# Mutations in an antibody Fv against the RelE toxin of Sphingomonas

The target, addiction module toxin RelE: MSRIDWTVPALEDLRAIDRWLHKNATPDVAVSIITRIRARARFLEDFPHGGRPHRDGLRILRVIGTSYLIRYRIVADAVQVLRVHHEREDWFVEP

The starting Fv, with heavy (HC) and light (LC) chains each numbered sequentially: VH: QVQLQQSGAELVKPGASVKLSCKASGYNLEYEIMYWVKQRPGQGLEWIGEIIFDDGITNFNEKFKSKATLTVDKSSSTAYMQLSSLTSEDSAVYYCTRVGSKSYWGQGTLVTVSA VL: DIQMTQSPASLSVSVGETVTITCRASENIYDELAWYQQKQGKSPQLLVYAADYLADGVPSRFSGSGSGTQYSLKINSLQSEDFGSYYCQHFYDYPFTFGGGTKLEIK

This is the structural model for those sequences.
């Protein structure tokens, strides 16, 4: 099993997604989406190559049942989660 | 060591309900997903659905959505599947599984529906 | 639902032979496919994930390949312990359907 390392930018992405969903949807939807993202990242503990190859040695994992993507890389025996973003935008912009 | 321990065999009558258990141990259950799989005798595997331990969020194969109810008890590290309105088509072995590189499967629970 | 068509349904082969089992998906599943072995009376065990990555402890005589809609499991130099049933499963989108299975019988 690979260790999952969440980078500071990735954790900030989760917080931004949570804030956006609380404002623009419901608390129940926000909990559901964040939970699915975190549960999907655990898939990479056992399947580090489960995401698609992306440029620059990065990989992309779809969060099934949502519109979110996990961008990550494999470093030694760890999976490093770099970003989490909506499939229709590259990055979150903090207010 | 990772272990998924399932409840014992069930012999039930048509129209009844049964609740199967799957106790997980030996690994971190935070944001863990438990899958359930059906296998009728001499036949293949069918994915029933999944549940996330943290908040009980589920996804189902539509075929089983009205048949199966999935729940978790975080304090006992146990996942449950209740099968309702049993018919002979529900006679099968039912597995819980953590799909991963080591393929952690429970030992299976045989359910026999007999008049 | 994505349907997985697995072939052949059964094979009878001798120790030392090479076998190939195939799965076809009804749409592109982008290599999100696993292969399992199930021996009689036992739970399934993972052999391959992400189409071609061997699970830990799986002998190198097993290999997975394929892309898009067509995937294969190959067993080189079959051993007597390889007897059993083999299944593919996709993880691309809900529901995560299995192929119909292949029963491998050793002569």
């Amino acid at each position: 099993m690979s260790r999952i390392d969440w980078t500071v930018p990735a954790l900030e992405d989760l917080r931004a997604i949570d804030r956006w969903l609380h404002k623009n949807a419901t608390p129940d939807v926000a909990v559901s989406i964040i939970t699915r993202i975190r549960a999907r990242a655990r898939f990479l503990e056992d399947f580090p190559h489960g995401g698609r190859p992306h440029r620059d040695g990065l990989r992309i994992l779809r969060v099934i049942g949502t519109s979110y993507l996990i961008r990550y890389r494999i470093v030694a025996d760890a999976v490093q989660v770099l970003r989490v973003h909506h499939e229709r935008e590259d990055w979150f912009v903090e207010p | 060591q990772v272990q998924l321990q399932q409840s014992g065999a069930e012999l039930v009558k048509p129209g009844a309900s049964v609740k199967l258990s799957c106790k997980a141990s030996g690994y971190n259950l935070e944001y863990e997903i438990m899958y359930w799989v059906k296998q009728r005798p001499g036949q293949g595997l069918e994915w029933i659905g999944e549940i996330i331990f943290d908040d009980g969020i589920t996804n189902f194969n539509e075929k089983f959505k009205s048949k199966a109810t999935l729940t978790v008890d975080k304090s006992s590290s146990t996942a449950y599947m209740q099968l309702s309105s049993l018919t002979s088509e529900d006679s099968a072995v039912y597995y819980c599984t953590r799909v991963g590189s080591k393929s952690y499967w429970g030992q299976g629970t045989l359910v026999t529906v007999s008049a | 639902d994505i349907q997985m068509t697995q072939s052949p349904a059964s094979l009878s082969v001798s120790v030392g032979e090479t076998v190939t089992i195939t799965c076809r998906a009804s749409e592109n599943i982008y290599d999100e496919l696993a292969w399992y072995q199930q021996k009689q009376g036992k739970s399934p065990q993972l052999l391959v994930y992400a189409a071609d990555y061997l699970a830990d402890g799986v002998p190198s005589r097993f290999s997975g390949s394929g892309s898009g809609t067509q995937y294969s499991l190959k067993i080189n130099s079959l051993q007597s312990e390889d007897f059993g049933s083999y299944y593919c499963q996709h993880f691309y989108d809900y529901p995560f359907t299995f192929g119909g299975g292949t029963k491998l019988e050793i002569k």

All structures and binding effects here are computed estimates that only experiments could confirm.

## HC Leu29Ala/Tyr104Met and LC Tyr30Phe/Tyr49Phe

The starting Fv was the first template, the best design so far. HC Leu29 grazed target Arg42 and HC Tyr104 had no stable contact, while LC Tyr30 and framework Tyr49 rested on target Arg52 and Phe47, respectively. The prediction was a far worse binder. No reliable complex emerged, so the loss could not be traced to one mutation.

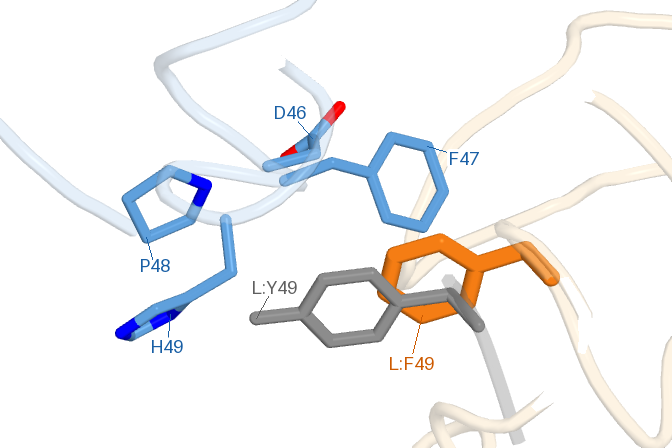
LC Tyr49Phe near target Phe47 and His49, with the old side chain gray, the new one orange and target residues blue. Only one of the repeated predictions is pictured each time, with dashes for its possible hydrogen bonds; the description keeps to bonds found in a majority of the models.

## HC Arg98Gln and LC Ala50Thr

HC Arg98, in CDR-H3, formed a salt bridge with target Asp46 but lay near the like charge of target Arg42. LC Ala50 brushed target His49 and Gly50. Together the mutations left predicted affinity about unchanged. HC Gln98 made no lasting contact, LC Thr50 stayed peripheral, and HC Glu32 approached target Glu45. Losing an attraction and a repulsion at once may have roughly cancelled out.

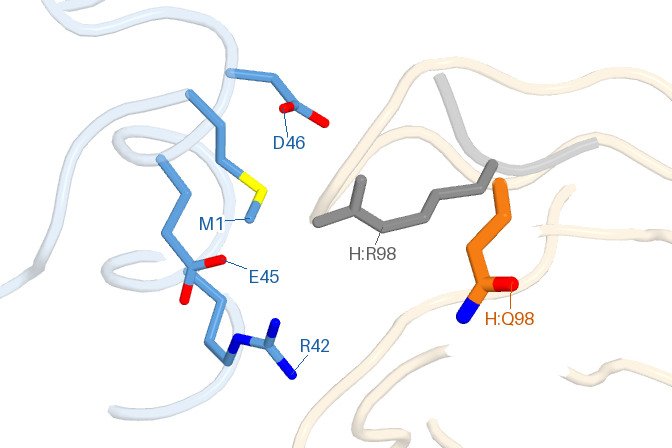
HC Arg98Gln near target Arg42, Glu45 and Asp46.

## HC Leu29Val/Val99Ile/Ser101Asn and LC Tyr53His

HC Leu29 skimmed target Arg42, HC Val99 had no stable contact, and HC Ser101 lightly met target Asp46 and Phe47. LC Tyr53 lay against target His49. Under these mutations, the modelled interface became weaker. HC Ile99 reached target Phe47, HC Asn101 grazed only Asp46, and the other two positions kept their partners. These contacts did not explain the decline.

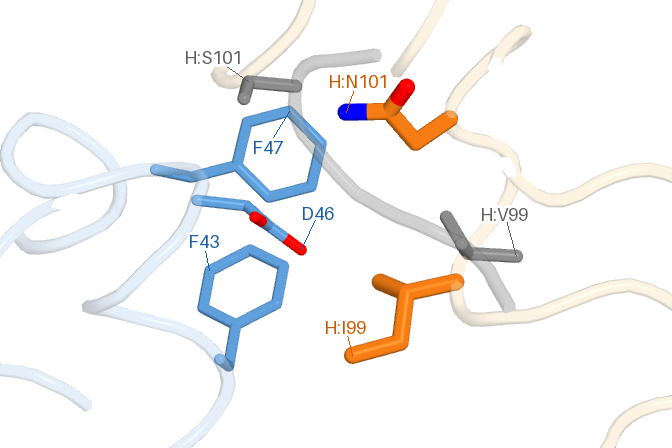
HC Ser101Asn/Val99Ile near target Phe43, Asp46 and Phe47, with the old binder laid onto the new pose.

## HC Asn59Tyr and LC Tyr49Leu/Tyr94Val/Phe96Tyr

HC Asn59 just reached target Arg36, and LC Tyr49 contacted target Phe47. In CDR-L3, Tyr94 covered the target's loop residues Ile64 and Gly65, with LC Phe96 also against Ile64. If tested, this design would be expected to fall far behind the template. Its placement on the target was uncertain. Altering aromatic contacts at two hydrophobic patches at once may have removed too much support.

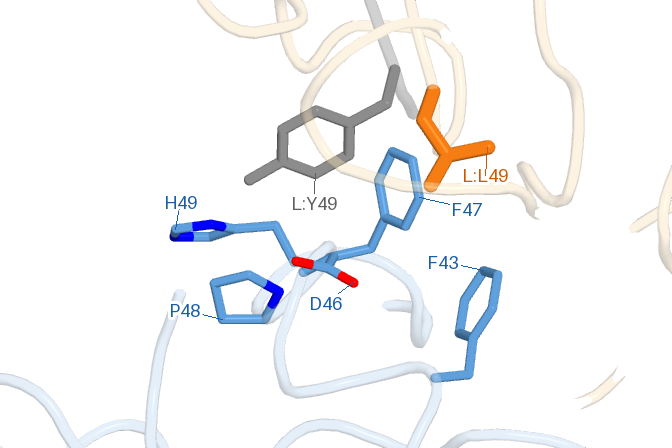
LC Tyr49Leu near target Phe43, Phe47 and His49.

## HC Tyr31Asp/Ser101Asp and LC Tyr53Phe/Phe96Asn

HC Tyr31, in CDR-H1, lay along the target helix at Thr35, Arg38, Ala39 and Arg42, and HC Ser101 brushed target Asp46 and Phe47. LC Tyr53 and Phe96 met target His49 and Ile64, respectively. This combination gave a much poorer predicted binder, with no dependable model of the complex. Plausible causes included the loss of two contacting rings and a new negative charge near target Asp46.

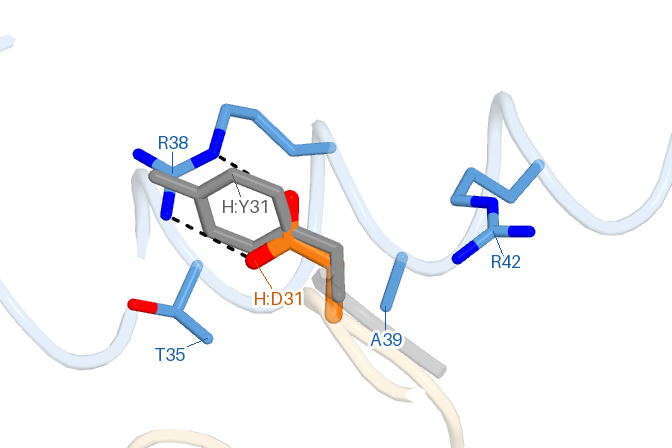
HC Tyr31Asp near target Thr35, Arg38, Ala39 and Arg42.

## LC Tyr94Val

This mutation alone replaced the ring covering target Ile64 and Gly65 with a short, branched side chain. It lowered predicted affinity. LC Val94 still reached Ile64 but not Gly65, and LC Glu32 lost its salt bridge to target Arg62. New contacts elsewhere, including HC Ile57 with target Arg36, did not compensate. Valine was probably too small to replace the ring.

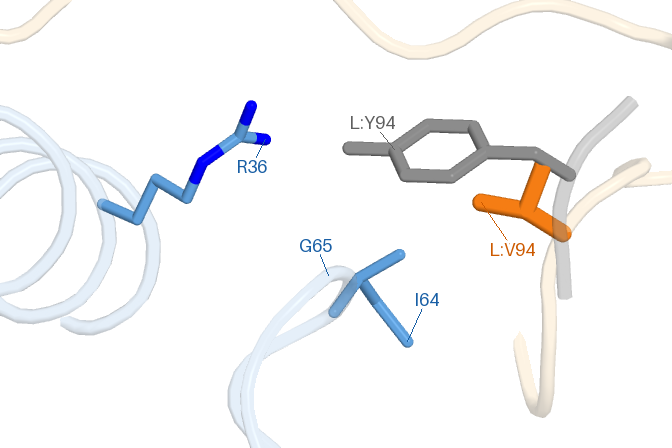
LC Tyr94Val near target Arg36, Ile64 and Gly65.

## HC Tyr31Glu and LC Phe91Leu

HC Tyr31 spanned the target helix from Thr35 to Arg42, whereas LC Phe91 only grazed target Ile64. With both replaced, the computed interface became far weaker, and no convincing binding mode was found. A carboxylate might seem suited to the nearby arginines, but it lacks tyrosine's broad packing surface. That remained a possible explanation, since neither mutation was tried alone.

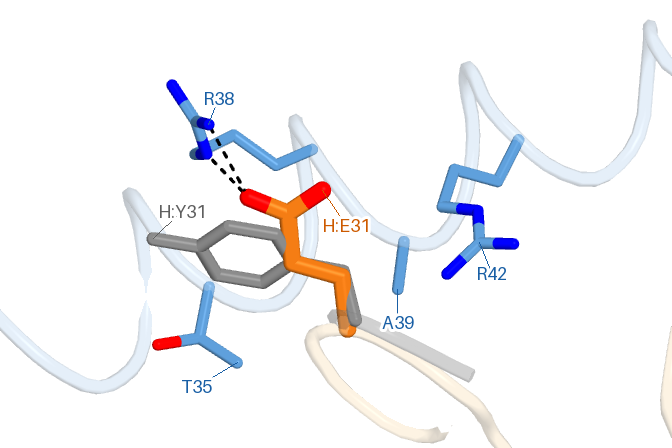
HC Tyr31Glu near target Thr35, Arg38, Ala39 and Arg42.

## LC Tyr94Ser

Serine retained a hydroxyl but removed the ring that lay over target Ile64 and Gly65. The design was predicted to trail the template by a wide margin, and it could not be placed reliably. A small polar residue presumably offered too little nonpolar surface to that loop.

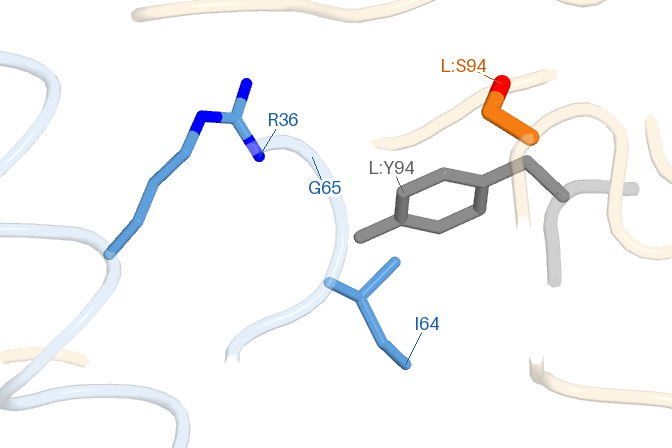
LC Tyr94Ser near target Arg36, Ile64 and Gly65.

## HC Leu29Met/Ile57Thr and LC Tyr49Asp/Tyr94Leu

HC Leu29 brushed target Arg42, and HC Ile57 sat against target Ser32 and Thr35. LC Tyr49 contacted target Phe47, and LC Tyr94 target Ile64 and Gly65. The result was a far worse predicted binder without a trustworthy docked structure. Aspartate is a poor partner for a phenyl ring and may have contributed, as may the loss of LC Tyr94.

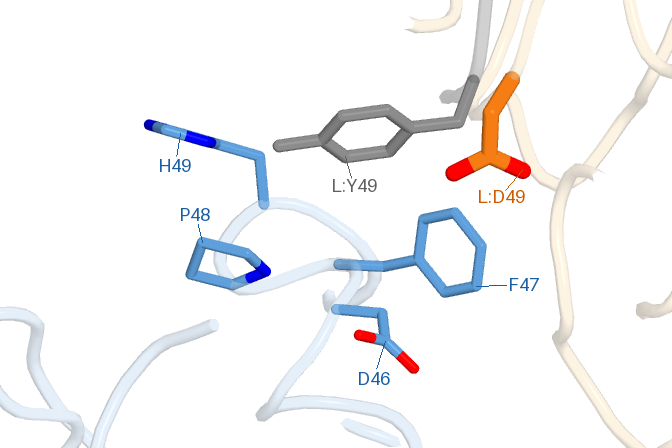
LC Tyr49Asp near target Asp46, Phe47 and His49.

## HC Ile33Leu

HC Ile33, in CDR-H1, nestled against Ala39 of the target helix. Exchanging it for its isomer kept computed affinity about the same. HC Leu33 made no persistent contact, and HC Tyr31 lost its packing against target Arg42. Those contacts apparently contributed little in this template, which was retained.

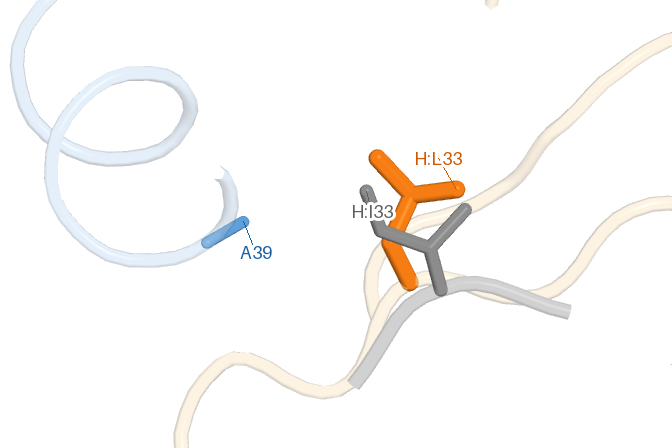
HC Ile33Leu near target Ala39.

## HC Ile57Leu and LC Tyr94Arg

HC Ile57 touched target Ser32 and Thr35, while LC Tyr94 covered target Ile64 and Gly65. Under this pair of mutations, the interface was predicted to weaken greatly, and no credible complex formed. The arginine was the likelier cause, since it put a positive charge beside a hydrophobic patch and near target Arg36, though its effect was not isolated.

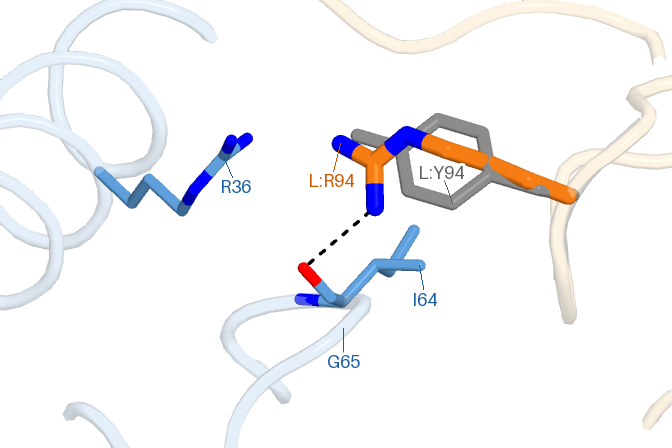
LC Tyr94Arg near target Arg36, Ile64 and Gly65.

## LC Tyr94Leu

Here a sizeable aliphatic side chain replaced the ring over target Ile64 and Gly65. In a test, it would be expected to finish behind the template. Like valine, leucine kept only the Ile64 contact, and the salt bridge from LC Glu32 to target Arg62 disappeared. LC Tyr49 gained a hydrogen bond to target His49, while HC Glu32 neared the like charge of target Glu45. Hydrophobicity alone seemed insufficient at LC position 94.

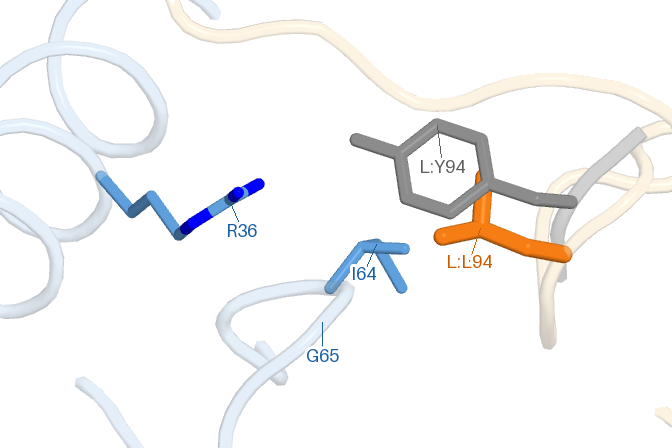
LC Tyr94Leu near target Arg36, Ile64 and Gly65.

## HC Ile57Asp

HC Ile57, in CDR-H2, presented a nonpolar side chain to the polar Ser32 and Thr35 of the target helix. Aspartate gave a better predicted binder, which became the template. HC Asp57 formed a salt bridge with target Arg36, although HC Asp55 lost its hydrogen bond to target Thr35. A carboxylate probably suited this polar, basic surface better than a hydrocarbon did.

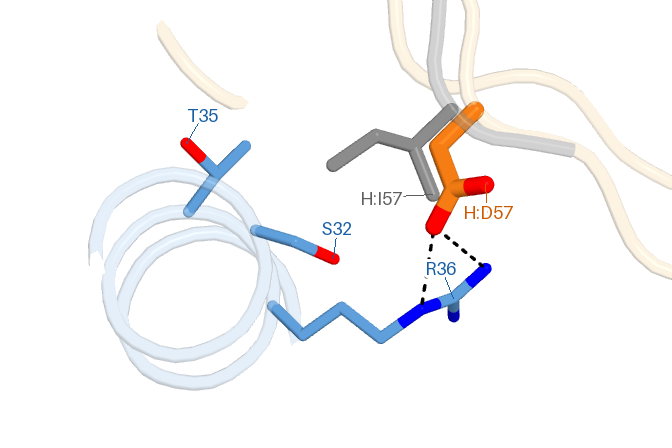
HC Ile57Asp near target Ser32, Thr35 and Arg36.

## HC Asp55Asn/Gly100Ser/Lys102Ile and LC Phe91Leu

In the new template, HC Asp55 rested on target Thr35, HC Gly100 skimmed target Asp46, and HC Lys102 had no stable partner. LC Phe91 lightly met target Arg40, Phe43 and Ile64. These mutations raised predicted affinity and were all carried forward.

HC Ile102 now lay against target Phe47, HC Ser100 met target Arg42, and HC Ser101 hydrogen-bonded to target Asp46. HC Asn55 and LC Leu91 made only glancing contacts. The gains by CDR-H3 may have outweighed the lost salt bridges from HC Arg98 to target Asp46 and from LC Asp93 to target Arg62, but no single mutation could be credited.

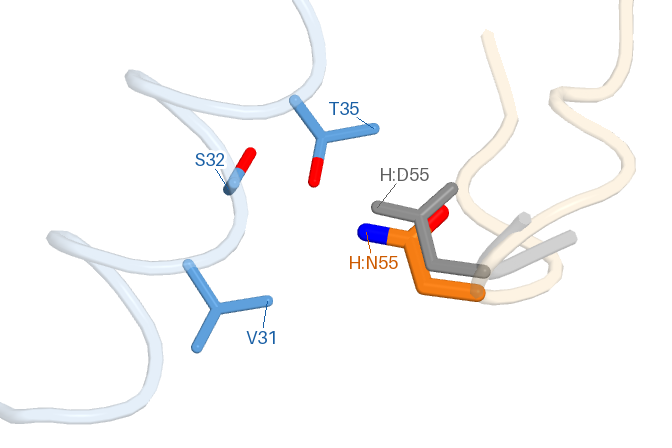
HC Asp55Asn near target Val31, Ser32 and Thr35.

## HC Val99Asp and LC Tyr94Phe

HC Val99 grazed target Phe43, while LC Tyr94 now contacted target Ile64 and hydrogen-bonded to target Arg36. With both mutations, the modelled interface became stronger, and this design took over as the template. LC Phe94 kept the Ile64 contact, and HC Asp99 brushed target Ala39 and Phe43. HC Ile33 gained contact with target Thr35, and HC Asn55 bonded to the backbone of target Asp28. The tyrosine hydroxyl appeared dispensable, though either mutation could have driven the gain.

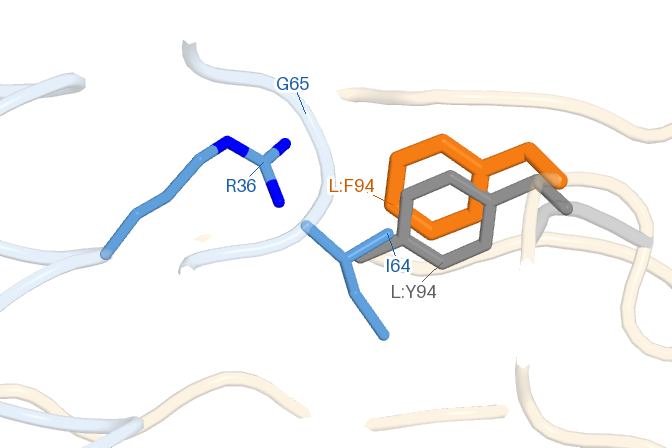
LC Tyr94Phe near target Arg36, Ile64 and Gly65.

## LC Phe94Ile

Isoleucine replaced the phenyl ring lying against target Ile64. The design was predicted to rank far below the template. LC Ile94 still touched Ile64, and HC Glu32 gained a salt bridge to target Arg42, but HC Ile33 lost target Thr35 and Arg36, and HC Ile52 lost target Ser32. The flat ring may have helped to seat the whole Fv.

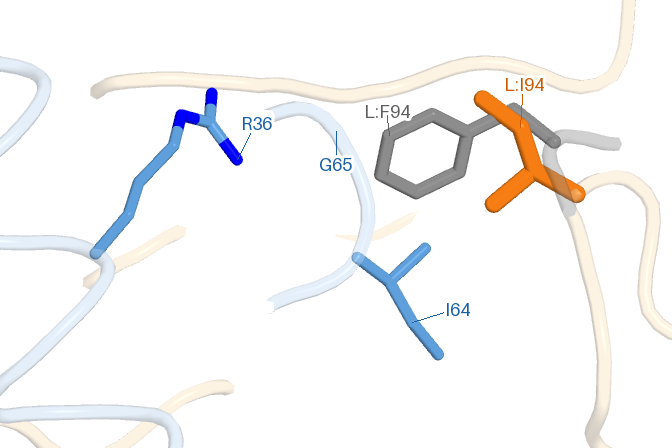
LC Phe94Ile near target Arg36, Ile64 and Gly65.

## What the predictions favor

The best design carried HC Asp55Asn/Ile57Asp/Val99Asp/Gly100Ser/Lys102Ile and LC Phe91Leu/Tyr94Phe. It was predicted to bind far better than the starting Fv, through a confidently modelled interface.

Its sequence: VH: QVQLQQSGAELVKPGASVKLSCKASGYNLEYEIMYWVKQRPGQGLEWIGEIIFDNGDTNFNEKFKSKATLTVDKSSSTAYMQLSSLTSEDSAVYYCTRDSSISYWGQGTLVTVSA VL: DIQMTQSPASLSVSVGETVTITCRASENIYDELAWYQQKQGKSPQLLVYAADYLADGVPSRFSGSGSGTQYSLKINSLQSEDFGSYYCQHLYDFPFTFGGGTKLEIK

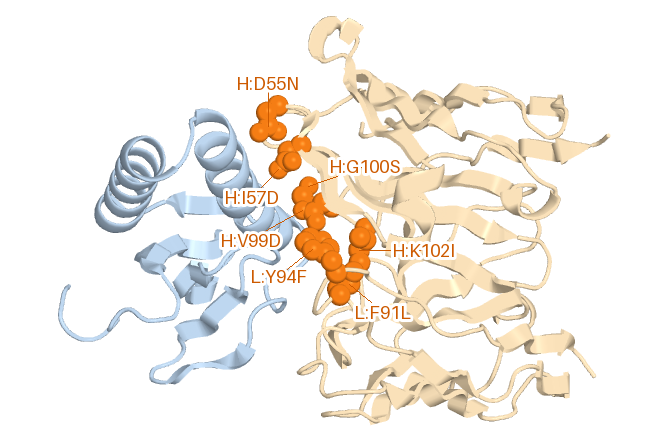
The final complex, with the target pale blue, the binder pale orange and side chains that differ from the start as orange spheres.

Along the target helix, the predictions favored packing from HC Tyr31, Ile33 and Ile52, bordered by polar and acidic side chains. Aspartate at HC position 57 was the only mutation shown to help on its own. In the final model it hydrogen-bonded to target Ser32, as did HC Asn55, while HC Glu50 paired with target Arg36.

The target's loops were best met by nonpolar and aromatic side chains: HC Ile102, LC Leu46 and LC Tyr49 around Phe47, LC Tyr53 at His49, and LC Phe94 and Phe96 at Ile64. Nearby, LC Glu32 supplied a negative charge for target Arg40 and Arg62, and LC Asp93 another for Arg62.

The clearest preference was for an aromatic ring at LC position 94, where valine, leucine, isoleucine and serine each lowered predicted affinity. The predictions also argued against arginine there, acids at HC position 31 and replacing LC Tyr49, although those changes were seen only alongside other mutations.